Designing a minibinder against chromosome 10 open reading frame 53

Our target is the chromosome 10 open reading frame 53 protein, or possibly one domain of it, from the fish group Percomorphaceae. The site is largely a loop, flanked by helix and strand residues.

The target sequence: MPANARVTLCYGPYKSNGVVGHRTFRLQGLQAALRARVHQCVLEETRDRNVVELVVSGEVVFSCDIKQLQFGGDGQLDPVCREAVAAVEKAY

The starting binder, 87 residues long: SMKKKFVKTLKKMAKSMDSVPSAVEAIDFFKEIRAKVSPKSKINMLRAINQMKQLKDGFLQGKVTKDEYKEGLERAVKTVIGIVRAD

In silico complex, binder last:
């Protein structure tokens, strides 16, 4: 990984308590896992419901459903977070 | 064996988890497991304990739904089963 590696975490809204909205609690593990490996991880809201995308140098390198992500933690026990980090590393 | 007994108890817990008291009980049991596993597994057990605490706190703060909470508790217990089996 380059010392100045950057990833954009794009996330759409999802339903919680009957309300569709942008929330980051399910992203906590993914953010922690990415921040452990890259210089910068920037969040961006999108309109694509349930979709999480990781963007490196303008290209989507990983995509998943936000409901696949575990709640909380540092992402190291979450297979989806581990796969996401691997995809970002391979993009460099 | 001790690992087999831990897994049996964890499977039973996974079927009944749906509340804050059951999350606290699980955290206490995870601490018992952590004391008895290898150093590498102790690290992963601490991760699991911290994740469970965060899930409980998120539920109490209204950040997760009841259904997401039940899902998260079950997934956390299944993760610990995997840690114990791999120890």
């Amino acid at each position: 990984m380059p010392a100045n590696a950057r990833v954009t975490l794009c996330y759409g809204p999802y339903k919680s308590n009957g309300v569709v909205g942008h929330r980051t609690f399910r992203l906590q593990g993914l953010q922690a896992a990415l921040r452990a490996r890259v210089h910068q991880c920037v969040l961006e809201e999108t309109r694509d419901r349930n979709v999480v995308e990781l963007v490196v140098s303008g290209e989507v390198v990983f995509s998943c459903d936000i409901k696949q992500l575990q709640f909380g933690g540092d992402g190291q026990l979450d297979p989806v977070c581990r796969e996401a980090v691997a995809a970002v590393e391979k993009a460099y | 064996s001790m690992k087999k007994k831990f897994v049996k108890t964890l499977k039973k817990m996974a079927k009944s988890m749906d509340s804050v008291p059951s999350a606290v009980e699980a955290i206490d049991f995870f601490k018992e497991i952590r004391a008895k596993v290898s150093p590498k597994s102790k690290i992963n057990m601490l991760r699991a304990i911290n994740q469970m605490k965060q899930l409980k706190d998120g539920f109490l703060q209204g950040k997760v739904t009841k259904d997401e909470y039940k899902e998260g508790l079950e997934r956390a217990v299944k993760t610990v089963i995997g840690i114990v089996r791999a120890d």

The target's loop runs from Leu69 to Leu77, offering hydrophobic side chains at Phe71 and Leu77, backbone at Gly72 and Gly73, and a negative charge at Asp74. Its Phe25 and Arg26 lie alongside. The binder faces this surface with helix 3, helix 4 and the loop between them.

Every structure and outcome here comes from computation, and nothing is measured. Each variant is built on the best design so far, which we call the parent, and edits are always to the binder.

1. We begin with Leu55 to Ile in helix 3, plus Lys63 to Ile and Val64 to Ile in the following loop. This variant scores above the parent. The partners stay the same: position 55 rests on target Phe71, position 63 on target Phe25, and position 64 on both. Isoleucine's branched hydrocarbon plausibly suits these rings, though we cannot credit any one edit. Elsewhere, binder Arg75 gains contact with target Gln70, and binder Gln54 loses its hydrogen bond to target Gln28. All three edits carry forward.

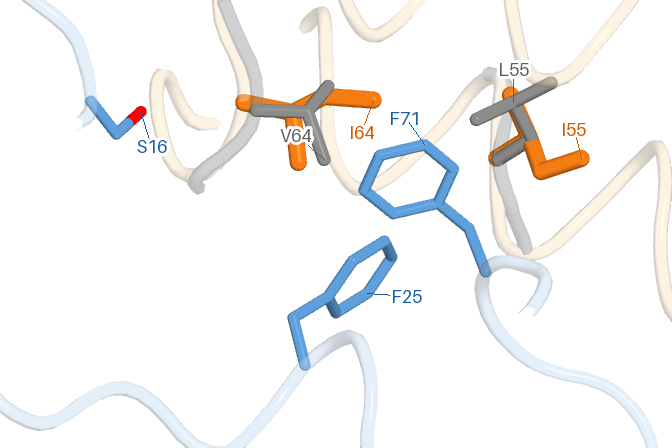
Val64 to Ile and Leu55 to Ile, with old side chains in gray, new ones in orange, and target Ser16, Phe25 and Phe71 in blue. The close-ups each come from a single predicted structure, whose polar contacts are dashed; the discussion ignores those that don't recur across predictions.

2. Next come Gln51 to His and Ile55 to Trp in helix 3, with Arg75 to Leu in helix 4. Together they score far below the parent and are dropped. His51 bonds to the target loop's backbone but lacks glutamine's hydrogen bond to target Gln70. Leu75 cannot make arginine's bond to the backbone of target Gln68, while the bulky Trp55 spreads from target Phe71 onto Gln70. The added packing may not repay the lost polar contacts.

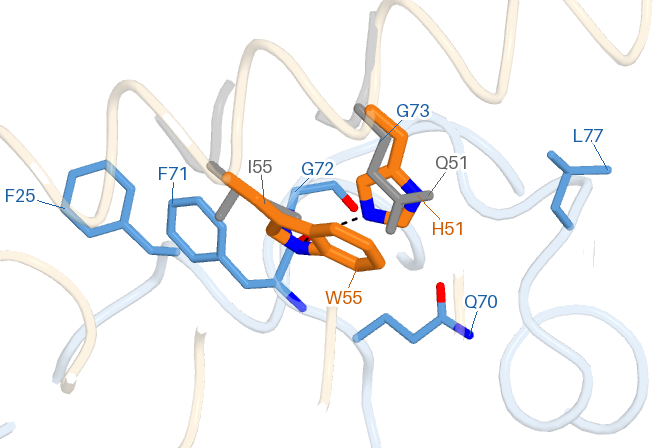
Gln51 to His and Ile55 to Trp, with target Phe25, Gln70 through Gly73, and Leu77.

3. With Gln54 to His and Ile55 to Met in helix 3, and Thr79 to Tyr in helix 4, the variant scores far below the parent. His54 keeps the backbone hydrogen bond to target Gly73, and Met55 stays on target Phe71. Tyr79 adds hydrogen bonds to target Gln70 and the Leu77 backbone, while binder Ile83 comes off that leucine. The tyrosine may crowd its neighbor, but these contacts do not readily explain so large a fall. We keep the parent.

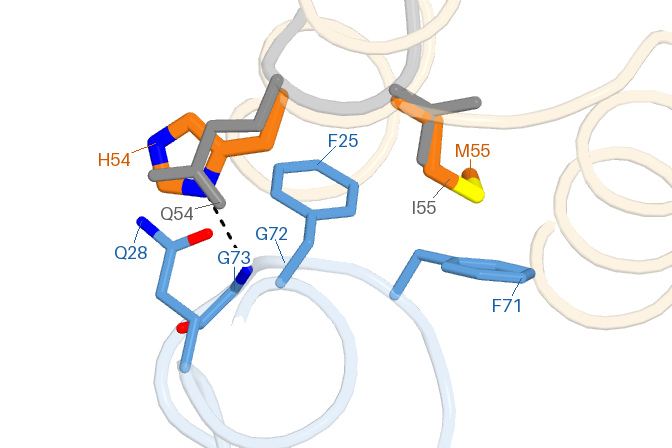
Gln54 to His and Ile55 to Met, with target Phe25, Gln28 and Phe71 through Gly73.

4. Gln54 to Met, alone in helix 3, scores below the parent and is set aside. Methionine lies against target Gln28, Gly72 and Gly73, but cannot replace the amide's hydrogen bond to the Gly73 backbone. Binder Ile64 also slips off target Phe71. This glycine stretch seems to prefer a polar partner.

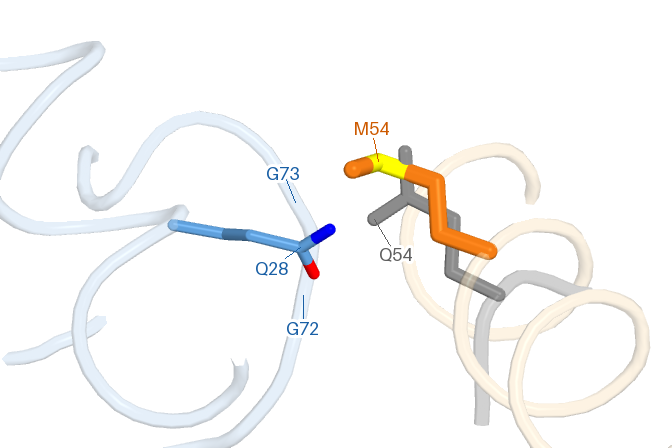
Gln54 to Met beside target Gln28, Gly72 and Gly73.

5. Now take Arg47 to Met, also in helix 3. It scores far below the parent. Arginine lies along target Asp74, Gln76 and Leu77 and forms a salt bridge with the aspartate. With methionine, the binder cannot be placed reliably, so we have no new contacts to read. Methionine keeps a long chain but has no charge, which suggests the salt bridge is an anchor. Arg47 stays.

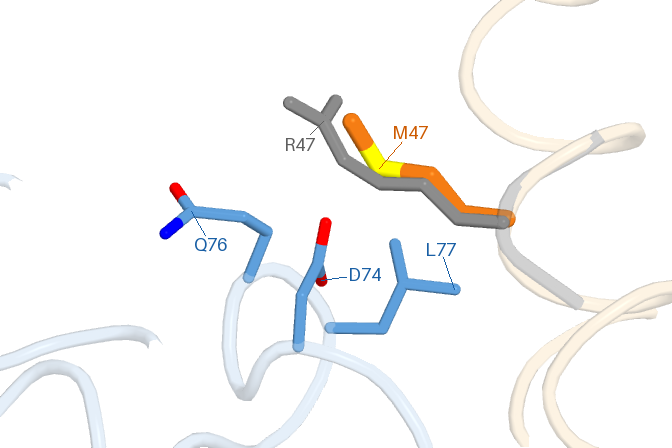
Arg47 to Met, with target Asp74, Gln76 and Leu77.

6. Gly58 to Ala, late in helix 3, scores above the parent. Glycine only grazes target Phe25, whereas alanine sets a methyl group against the ring, and binder Gln54 recovers its hydrogen bond to target Gln28. Alanine also favors helices more than glycine does, so it may both fill a gap and steady the backbone. This variant becomes the parent.

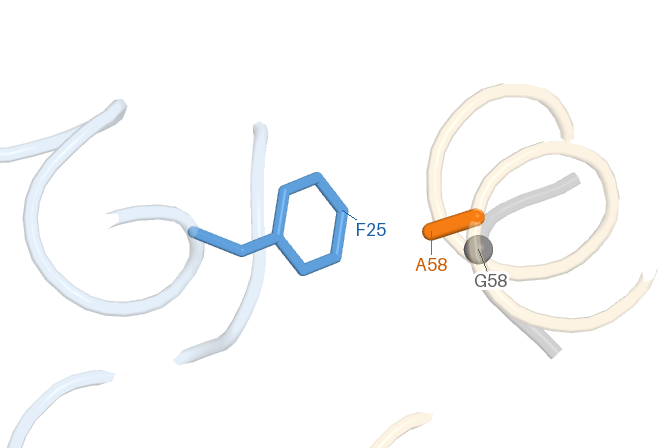
Gly58 to Ala beside target Phe25.

7. Back at an earlier helix 3 position, Ile55 to Asn scores below the parent. Isoleucine sits against target Phe71, while asparagine only skims Phe25, Phe71 and Gly72. Binder Arg47, Arg75 and Ile83 also lose some packing. A short polar amide is probably a poor cover for an aromatic ring, and we keep Ile55.

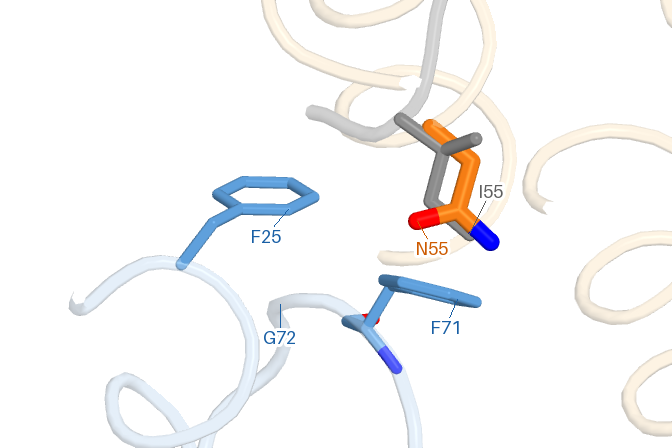
Ile55 to Asn, with target Phe25, Phe71 and Gly72.

8. Asn44 to Asp, early in helix 3, scores about level with the parent and is not adopted. Both side chains touch target Leu77. They are nearly the same shape, and the added charge appears to matter little here.

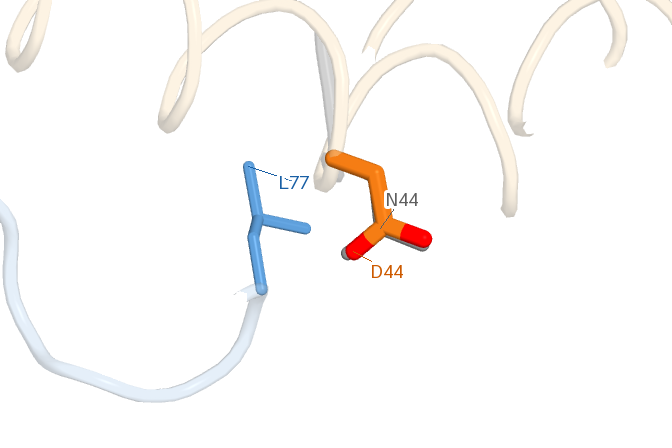
Asn44 to Asp beside target Leu77.

9. Over in helix 2, Val24 to Asn scores much the same as the parent. Neither residue keeps a contact with the target. A hydrogen bond appears between binder Glu68 and target Tyr14, without evident benefit, and the parent stands.

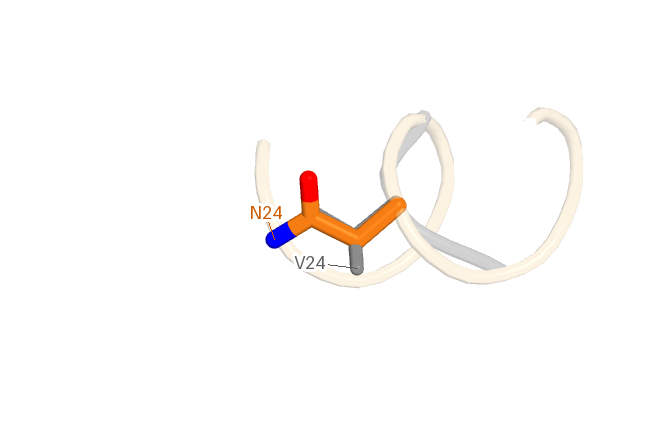
Val24 to Asn, with no target residue near enough to draw.

10. For Leu60 to Ile, in helix 3, variant and parent score about equally. This swaps one hydrophobic isomer for another where neither engages the target, which may be why so little changes. Leu60 remains.

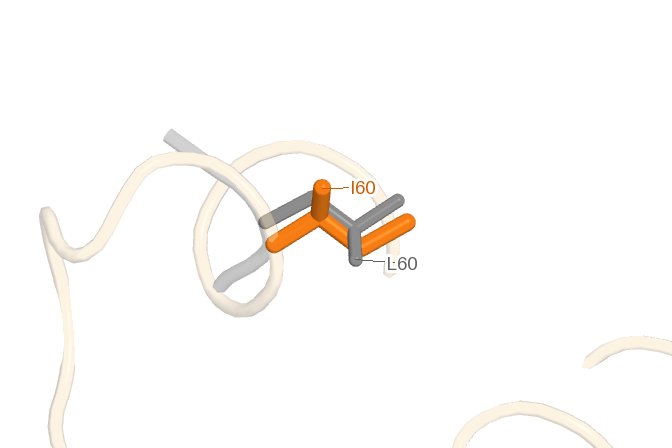
Leu60 to Ile, with no target residue within drawing range.

11. In helix 4, Gly72 to Trp scores far below the parent and is discarded. The binder's glycine just brushes target Phe71, while tryptophan presses on target Arg26, Leu69, Gln70 and Phe71. But consider helix 3: binder Arg47 loses its packing against target Asp74, Gln51 its packing against target Gly73, and Gln54 its hydrogen bond to target Gln28. The large ring probably acts as a wedge, making its own contacts at the other helix's expense.

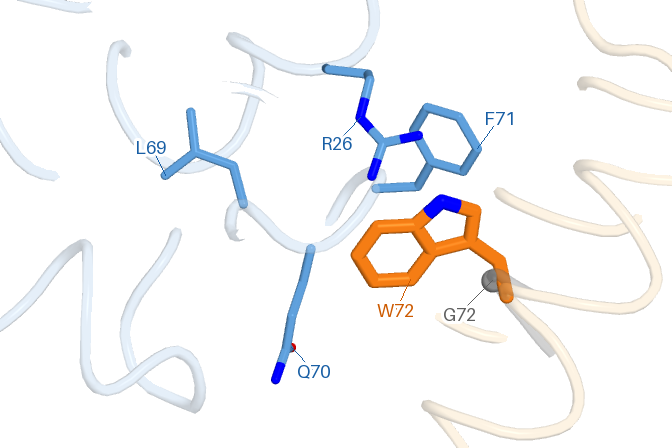
Binder Gly72 to Trp, with target Arg26, Leu69, Gln70 and Phe71.

12. Gln51 to Glu in helix 3 comes with Arg75 to Lys and Arg85 to Lys in helix 4. The combination scores below the parent. Glu51 loses the hydrogen bonds to target Gln70 and the Phe71 backbone, and brings a negative charge near target Asp74. Arg75, with its forked head, bonds to the backbone of target Lys67, Gln68 and Leu69, whereas lysine reaches only Lys67. Either loss could matter, while position 85 has no lasting target contact. None of these edits is kept.

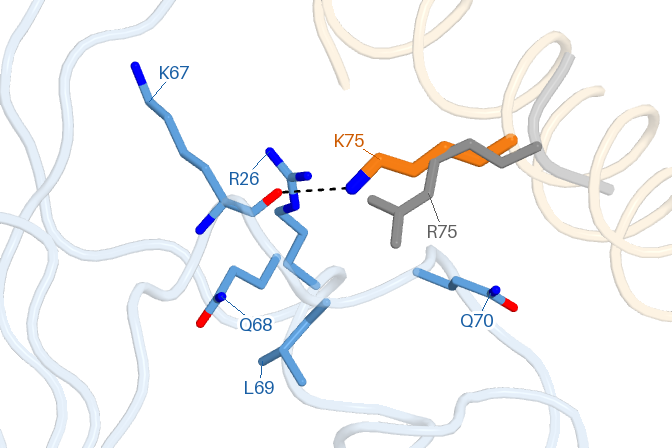
Arg75 to Lys, with target Arg26 and Lys67 through Gln70.

13. With Ala76 to Leu in helix 4, the design scores above the parent and replaces it. Alanine has no stable target contact, and leucine only just reaches target Leu77. Meanwhile, binder Gln51 settles against target Gly72, and binder Thr79 gains a hydrogen bond to target Gln70. The benefit may therefore be indirect, with the larger side chain adjusting how the helices sit.

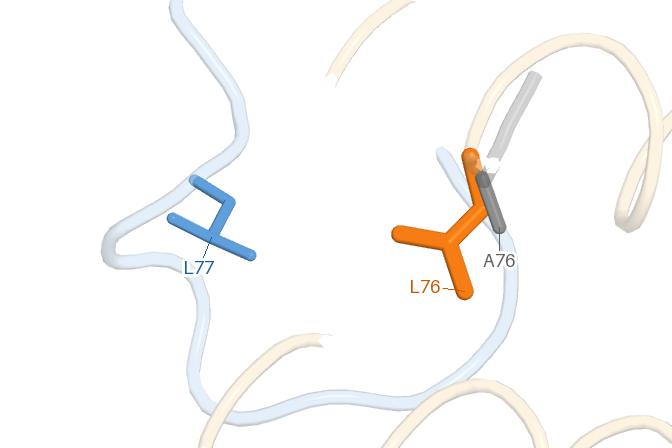
Ala76 to Leu near target Leu77.

14. Ile49 to Val, in helix 3, scores on a par with the parent. Neither side chain makes a persistent target contact, and the binder seems to tolerate losing a carbon here. We continue with Ile49.

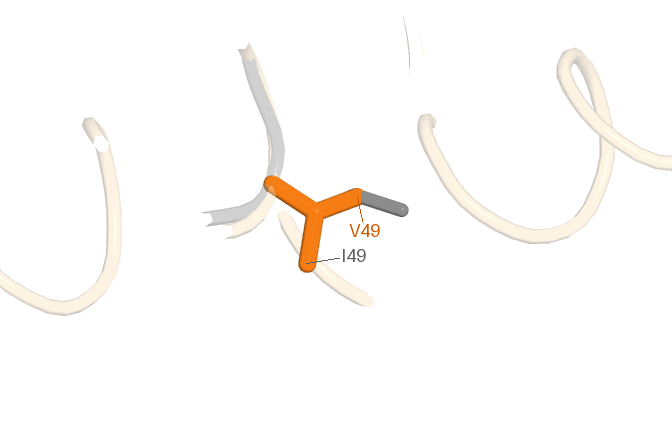
Ile49 to Val, with no target residue close enough to show.

15. Ala58 to Gly, reversing the earlier helix 3 edit, scores below the parent. Without the methyl group, contact with target Phe25 fades to a light touch. The comparison now favors alanine in both directions, and Ala58 stays.

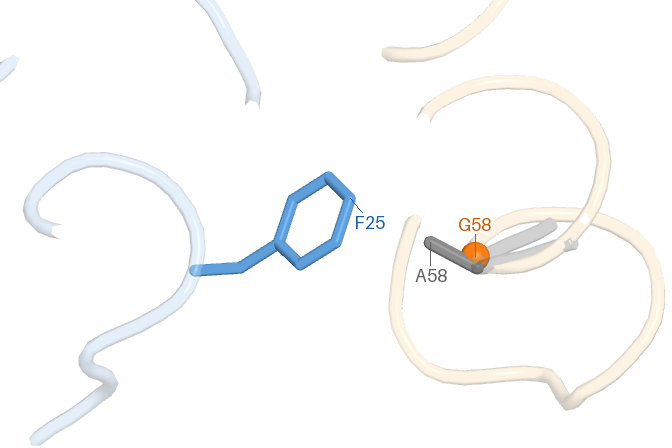
Ala58 to Gly beside target Phe25.

16. Here Ile55 to Val in helix 3 joins Glu68 to Val and Leu76 to Phe in helix 4. The variant scores far below the parent. Val55 hardly reaches target Phe71. Val68 gives up glutamate's contact with that ring and its hydrogen bond to target Ser16, and Phe76 holds no regular target contact. Binder Glu71 also leaves target Phe71, and binder Ile64 leaves target Phe25. Uncovering the aromatic patch is a likely cause, though we cannot divide the blame. The parent is retained.

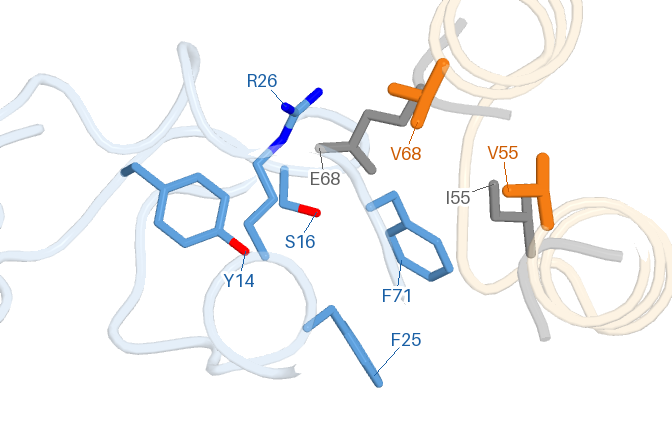
Glu68 to Val and Ile55 to Val, with target Tyr14, Ser16, Phe25, Arg26 and Phe71.

17. Arg47 to Val, Gln51 to Lys and Ala58 to Asp, all in helix 3, together score far below the parent and are not kept. No dependable arrangement of the complex emerges, so we reason from the old contacts. Valine cannot form the salt bridge to target Asp74, lysine replaces the amide bonded to target Gln70 and the Phe71 backbone, and aspartate puts a charge where a methyl met target Phe25. Losing Arg47 might suffice, given the result with methionine.

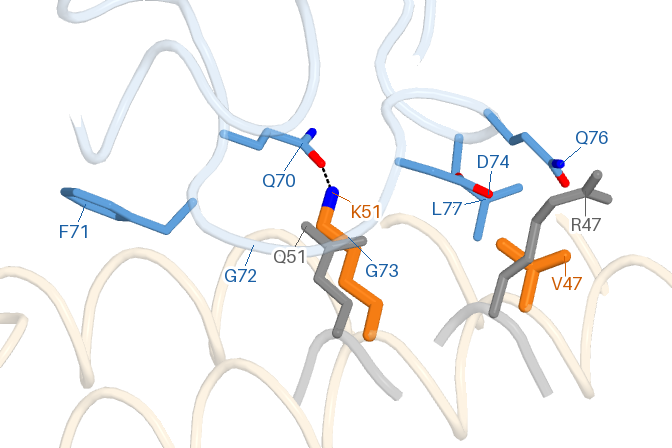
Gln51 to Lys and Arg47 to Val, with target Gln70 through Asp74, Gln76 and Leu77.

The best design overall is variant 13, carrying Leu55 to Ile, Gly58 to Ala, Lys63 to Ile, Val64 to Ile and Ala76 to Leu. It scores far above the start, and its interface is predicted with confidence.

Its sequence: SMKKKFVKTLKKMAKSMDSVPSAVEAIDFFKEIRAKVSPKSKINMLRAINQMKQIKDAFLQGIITKDEYKEGLERLVKTVIGIVRAD

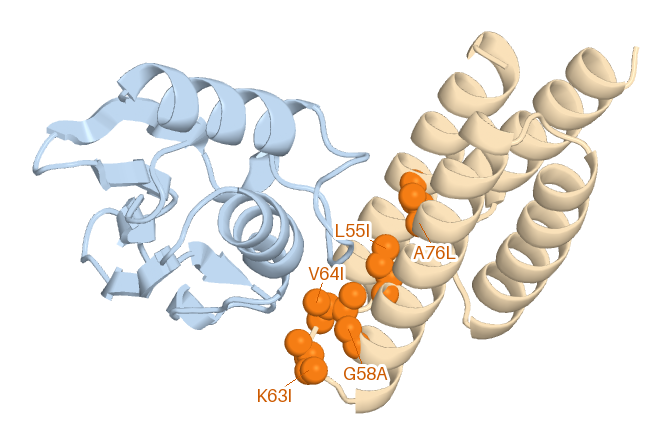
The whole final complex, with the target in pale blue, the binder in pale orange, and side chains that differ from the start as orange spheres.

So what does this target want? Over its Phe25 and Phe71, the predictions favor close hydrophobic cover: alanine at binder position 58 and isoleucine at 55, 63 and 64, although those isoleucines arrive as a set. Binder Glu68 and Glu71 border that patch and reach target Ser16 and Arg26, respectively.

Along the target loop, the predictions favor specific polar partners: binder Arg47 for the salt bridge to target Asp74, and Gln54 for a backbone hydrogen bond. Binder Gln51 and Arg75 also bond to backbone, though their support comes only from combined edits. Around target Leu77, binder Asn44, Thr79 and Ile83 supply contact, and leucine is preferred to alanine at binder position 76.

The predictions argue against removing the charge at binder position 47, giving up the hydrogen bond at 54, or placing a small polar residue at 55, glycine at 58 or a bulky ring at 72. They favor added bulk where it leaves the existing polar contacts intact.